User: A tyrosine on a loop of the inorganic pyrophosphatase Ppa, from Gammaproteobacteria, stands out in the site this nanobody covers. How do the two proteins meet?

Target: MSYFLIESQSTNLVKYHFTFDINEFKNEHVAFTGAVGKHPYDANKLVLISDPYANHTSYYEFDSANIGLVEKLPNIINSDGEDVVMVLLWIKRGCIAIKSSVFLVES

Starting nanobody: EVQLVESGGGLVQPGRSLTLSCAASGSLLGLYGMGWYRQAPGKQRELVAAIMLNRTDYADSVKGRFTISRDNAKNSIYLQMNSLRPEDTALYYCARGADLGDDFAYWGQGTQVTVSS

In silico complex, binder last:
Amino acid sequence: MSYFLIESQSTNLVKYHFTFDINEFKNEHVAFTGAVGKHPYDANKLVLISDPYANHTSYYEFDSANIGLVEKLPNIINSDGEDVVMVLLWIKRGCIAIKSSVFLVES
Amino acid sequence: EVQLVESGGGLVQPGRSLTLSCAASGSLLGLYGMGWYRQAPGKQRELVAAIMLNRTDYADSVKGRFTISRDNAKNSIYLQMNSLRPEDTALYYCARGADLGDDFAYWGQGTQVTVSS
Repeated sequence: MSYFLIESQSTNLVKYHFTFDINEFKNEHVAFTGAVGKHPYDANKLVLISDPYANHTSYYEFDSANIGLVEKLPNIINSDGEDVVMVLLWIKRGCIAIKSSVFLVES
Repeated sequence: EVQLVESGGGLVQPGRSLTLSCAASGSLLGLYGMGWYRQAPGKQRELVAAIMLNRTDYADSVKGRFTISRDNAKNSIYLQMNSLRPEDTALYYCARGADLGDDFAYWGQGTQVTVSS
């Protein structure tokens, strides 16, 4: 289930309100939080970086068709001064996604 | 910064089909809500169809006849309009949300659809 904007009365601004059953939705989806990024070669996929402050962290690749809801979280500013978009993604249960982890070779 | 360009409108006979296209600038189109609105002369603009992530929604008057779809590689959405009726005559606008699930704030200039014998 998806949601849309609440309709407003401005000349160029129109909100669209959509209702959904929150209990049914939570039964069908799993939440992931992270920094959103563009997939390097597949326009139908999205990259989610679990910890945008870490030098080596896990990231996920999700097919956008399996995202049931996106909640925008407050942006963060990393140490390089970049404005990082943060989201909560609700991913459909039972779909296949890729999880990639970075590790240190030899220590 | 966001630009939306509609195309595919025209004059058609009742019962026929048309496909409208809307090309959007920018990226990550799959995360934004997008939709088609229409406005007939003397009437308020009304929602026709909307697409958000993996969900679609339709006005009751077009359910079963119209289908919205999205092609993220072409950064475009489409409206397939089947079994057209004279009451579908309107200026059709493409719209995109300003933020994830916030407002429809970006609009195209519209493409005219006229359904007449």

Expert: Every structure and effect here rests on a computed assessment of the interface, not on measurement. With each chain numbered sequentially, rather than by an antibody scheme, that tyrosine is target Y16, and binder L47, D57 and F104 lie against it. Binder L53 and L100 meet a target strand around V70, while binder D99 forms a salt bridge with target K72.

User: What does G101N in the binder's CDR3 do?

Expert: Predicted affinity rises, and this variant becomes the baseline. Glycine grazes target L5, whereas asparagine brushes target L69 and V70. Such faint contacts explain little, though the pose also shifts and binder D103 gains contact with target V14.

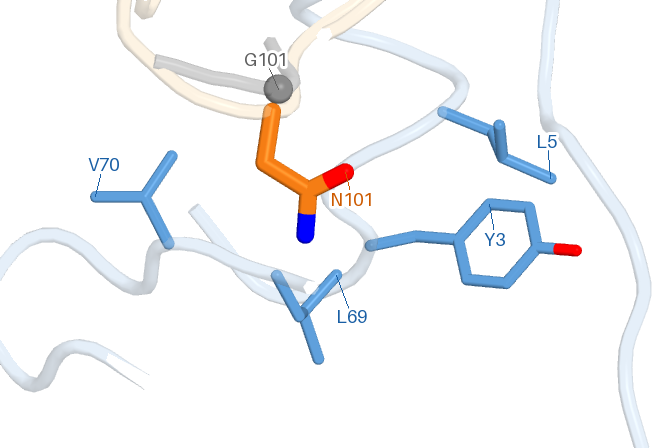
G101N near target L5, L69 and V70, with the old side chain gray, the new one orange and target residues blue. Throughout, dashed lines are the polar contacts of just the one model drawn; a bond that most other predictions lack is treated as absent in the text.

User: And L100F, next door?

Expert: It is expected to help and is carried forward. Phenylalanine keeps leucine's contacts with target V70 and K72 and extends to V85 and V87. The larger ring probably covers this valine-rich patch more fully.

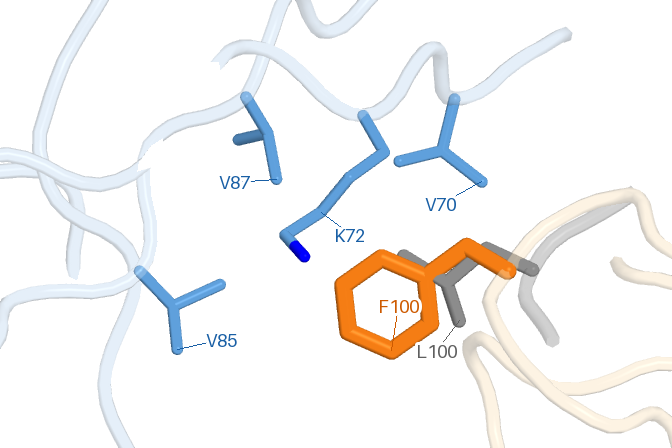
L100F with target V70, K72, V85 and V87.

User: What about D57M in CDR2?

Expert: Predicted affinity is about the same, so the baseline stays. Aspartate rests against target F18, while methionine finds no lasting partner. The pose shifts, gaining a hydrogen bond to the target backbone at A65 but losing those at N12 and V14.

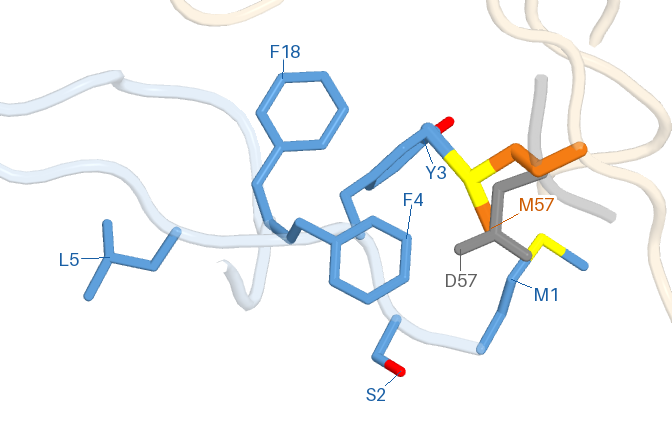
D57M with target F18 and M1 through L5.

User: And D57I?

Expert: It is computed to be neutral and is not kept. Isoleucine touches target H17 as well as F18, but the shifted binder loses packing at target V14, Y16 and K38, which may offset that gain.

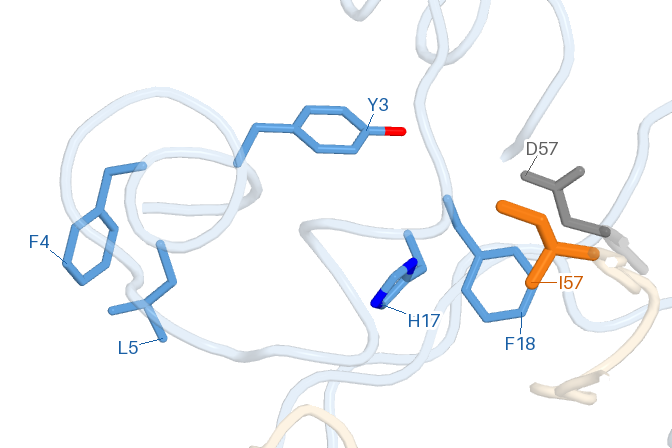
D57I with target H17 and F18.

User: How does A105W in CDR3 fare?

Expert: It is expected to hurt, so alanine stays. Alanine skims target N12 and L13, whereas tryptophan leans on target L5. Its bulk may drive the accompanying shift in pose, which costs binder L28 its packing against target K38.

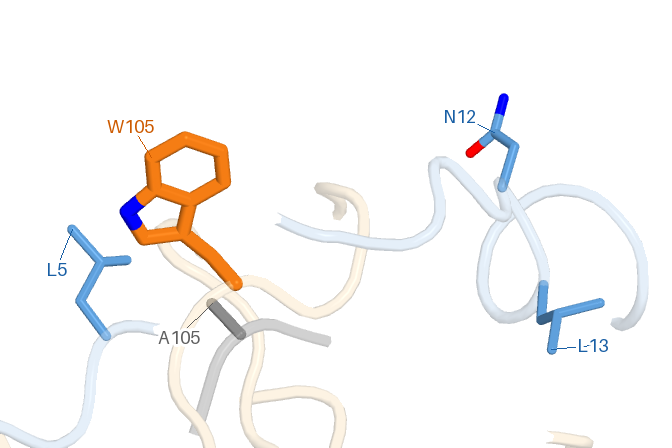
A105W with target L5, N12 and L13.

User: What happens with M52Y and N54S together in CDR2?

Expert: The pair is computed to be favorable, and both enter the baseline. Tyrosine retains methionine's contact with target F18, adds target L69 and hydrogen-bonds to the backbone of target V70. Serine gives up asparagine's faint contacts, and the salt bridge to target K72 is lost as the pose shifts. A ring with a polar tip plausibly suits hydrophobic side chains beside exposed backbone, but neither substitution is tested alone.

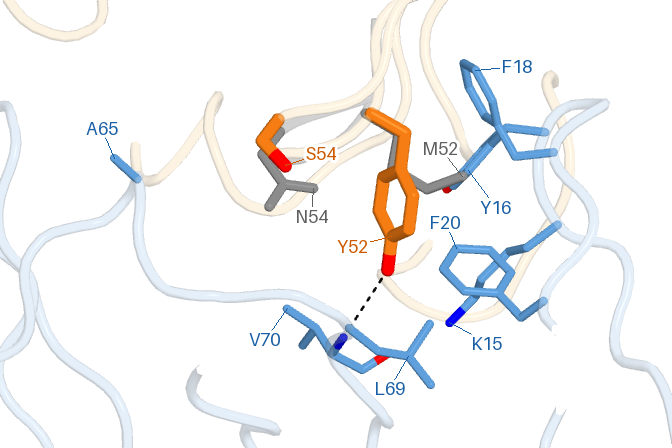
M52Y and N54S with target F18, A65, L69 and V70.

User: And L28G in CDR1 with D57E?

Expert: Predicted affinity falls, and neither is kept. Leucine lightly touches target V36, G37, K38 and L46, while glycine only grazes K38. Glutamate meets target F18 as aspartate does. The pose shifts and binder L53 loses target V70, but either substitution could be responsible.

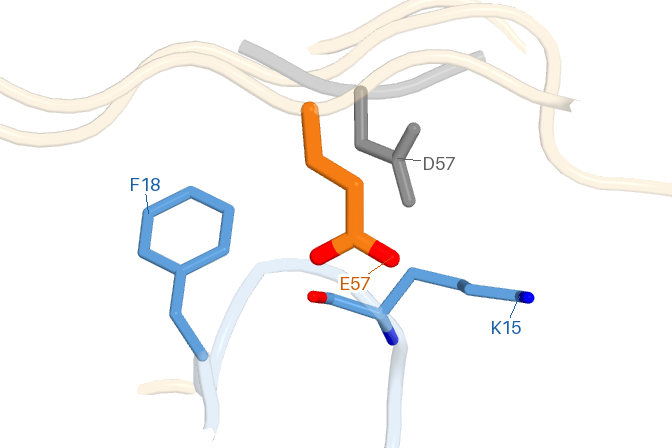
D57E with target K15 and F18.

User: What about R55Y with D57M, both in CDR2?

Expert: They are expected to hurt greatly and are dropped. Both original residues lie against target F18. In the variant, the nanobody adopts a different pose, with tyrosine against target H39, P40, Y41 and Y59 and methionine lacking a stable contact.

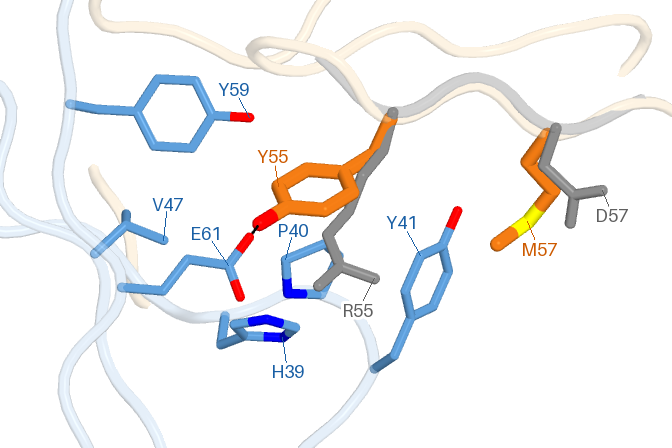
R55Y and D57M near target H39, P40, Y41 and Y59, with the old binder laid onto the new pose.

User: And R55Y alone?

Expert: Predicted affinity again falls sharply, so this substitution suffices for the loss and arginine stays. Contact with target F18 gives way to the same alternative patch, including hydrogen bonds to target H39 and E61. These new contacts apparently cannot make up for leaving the original pose.

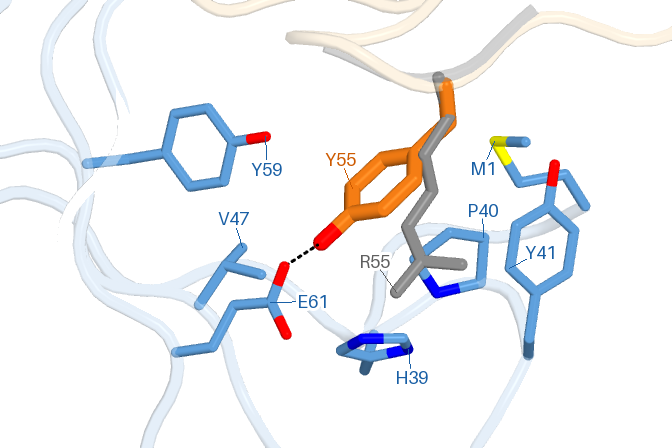
R55Y near target H39, Y41, Y59 and E61, with the old binder laid onto the new pose.

User: What do G33M in CDR1 and D99E in CDR3 do?

Expert: Together they are expected to make little difference, and the baseline stands. Methionine reaches target Y16 and F18, where glycine has no regular contact, while glutamate touches target K72 less than aspartate does. A gain and a loss may cancel.

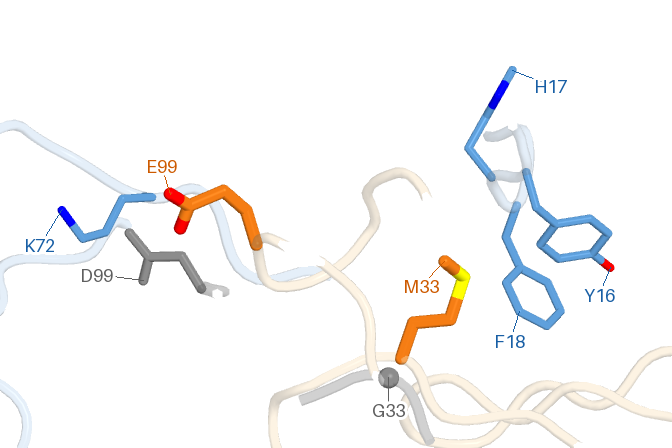
G33M and D99E with target Y16, F18 and K72.

User: How about G30F with G33L in CDR1?

Expert: Predicted affinity rises, and both join the baseline. Neither glycine engages the target consistently. Now phenylalanine lies against target L46 and S64, leucine meets target Y16 and F18, and binder N72 gains a hydrogen bond to target S64. Burying more nonpolar surface probably helps, though each substitution's share is unknown.

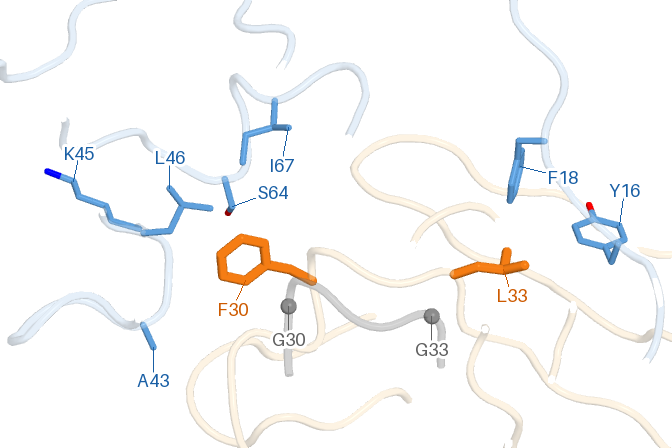
G30F and G33L with target Y16, F18, L46 and S64.

User: And S27Y with L31N in the same loop?

Expert: This variant is computed to be strongly unfavorable and is set aside. Tyrosine loses serine's contact with target K38, and asparagine only skims target L46, where leucine sits snugly. A polar amide may suit that hydrophobic patch poorly, but the two effects are not separated.

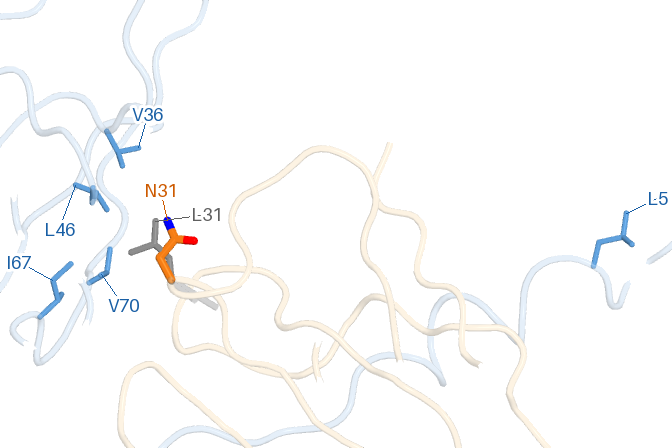
L31N with target V36, L46 and V70.

User: What does L33I do?

Expert: Predicted affinity holds steady, and leucine stays. Both isomers contact target Y16 and F18, suggesting that the exact branching matters little against these rings.

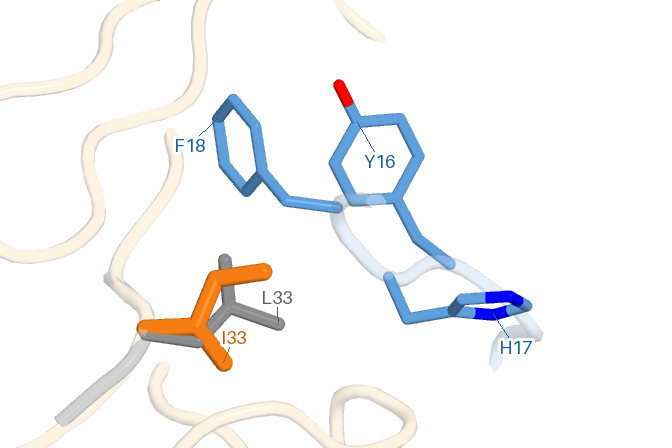
L33I with target Y16, H17 and F18.

User: And F30M?

Expert: It is computed to be roughly neutral, so phenylalanine remains. Methionine keeps target S64 but loses target L46, which suggests that this particular contact is dispensable.

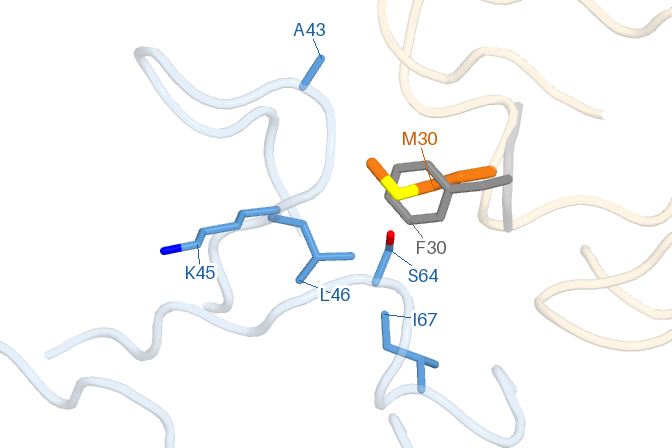
F30M with target L46 and S64.

User: What about A50F with D57M in CDR2?

Expert: Little change in affinity is predicted, and neither is adopted. Phenylalanine trades alanine's contact with target Y16 for L13 and H17, keeping F18. Methionine meets target H17 in place of Y16 and F18. The shifted pose also takes binder L33 off those two rings, so contacts seem to be redistributed without net benefit.

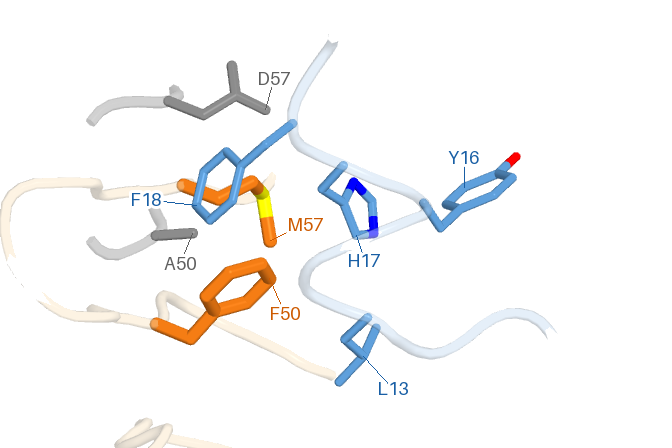
A50F and D57M with target L13, Y16, H17 and F18.

User: How do L31W in CDR1 and D102F in CDR3 fare?

Expert: Predicted affinity falls steeply, leaving the baseline in place. Tryptophan keeps target L46 and adds F4, V36 and V70. Where aspartate grazes target Y16, phenylalanine makes a backbone hydrogen bond with it and touches target F18. However, binder S27 and L28 lose target K38, and binder A50 loses target F18. Crowding is possible, but the contacts do not clearly explain so large a drop.

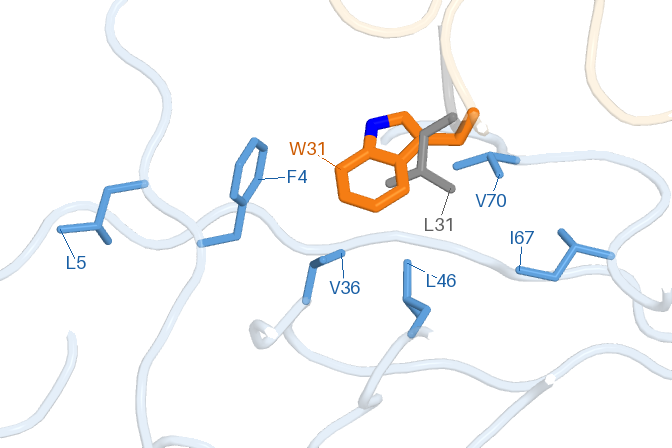
L31W with target F4, V36, L46 and V70.

User: And D57V?

Expert: It is expected to have little effect, so aspartate stays. Valine preserves the packing against target Y16 and F18 without the hydrogen bond to Y16, implying that the bond is not essential.

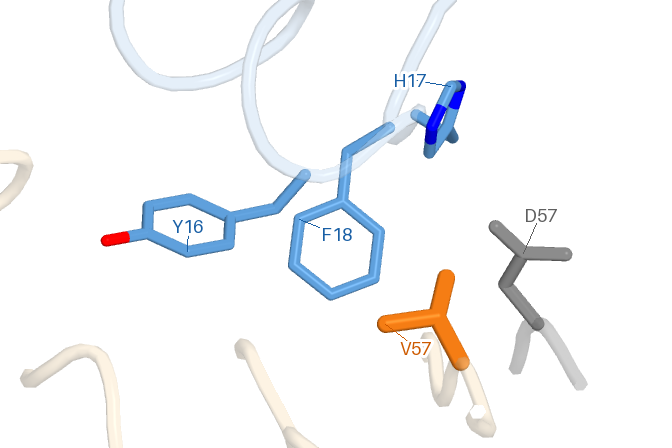
D57V with target Y16, H17 and F18.

User: Which design comes out best overall?

Expert: The baseline carrying G30F, G33L, M52Y, N54S, L100F and G101N, whose predicted affinity is far above that of the start. Its interface is modelled with confidence.

Its sequence is: EVQLVESGGGLVQPGRSLTLSCAASGSLLFLYLMGWYRQAPGKQRELVAAIYLSRTDYADSVKGRFTISRDNAKNSIYLQMNSLRPEDTALYYCARGADFNDDFAYWGQGTQVTVSS

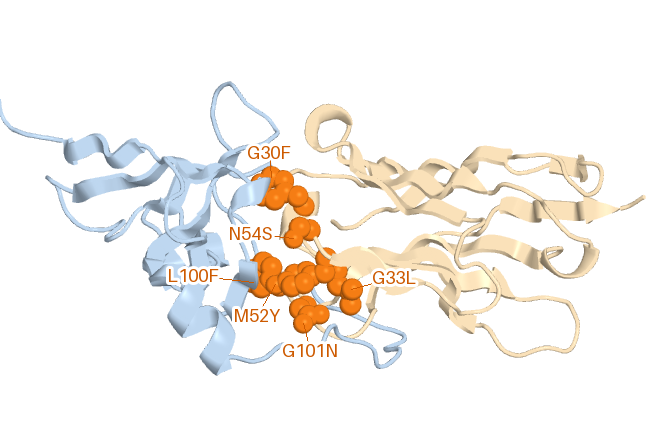
The final complex, with the target pale blue, the binder pale orange and side chains that differ from the start as orange spheres.

User: What does this target want from a binder?

Expert: The predictions favor nonpolar cover over two areas. Target Y16 and F18 take an aliphatic side chain at binder position 33, either leucine or isoleucine, alongside binder A50 and F104. The target surface around L69, V70 and V87 takes binder L53 and aromatic rings, F100 and Y52, the latter also bonding to backbone. Phenylalanine or methionine serves at binder position 30, although the gains at 30, 33 and 52 all come from paired substitutions. Binder N101, D103, F104 and W107 line the target loop from N12 to F18 with hydrogen bonds to its backbone.

The predictions also favor keeping binder R55 and a small residue at 105, avoiding tyrosine and tryptophan there, respectively. More tentatively, they favor leaving binder S27, L28 and L31 alone, since every paired variant that alters one loses predicted affinity. Binder position 57 accepts several hydrophobic side chains without gain. Added bulk appears most useful where it extends the existing interface without displacing other contacts.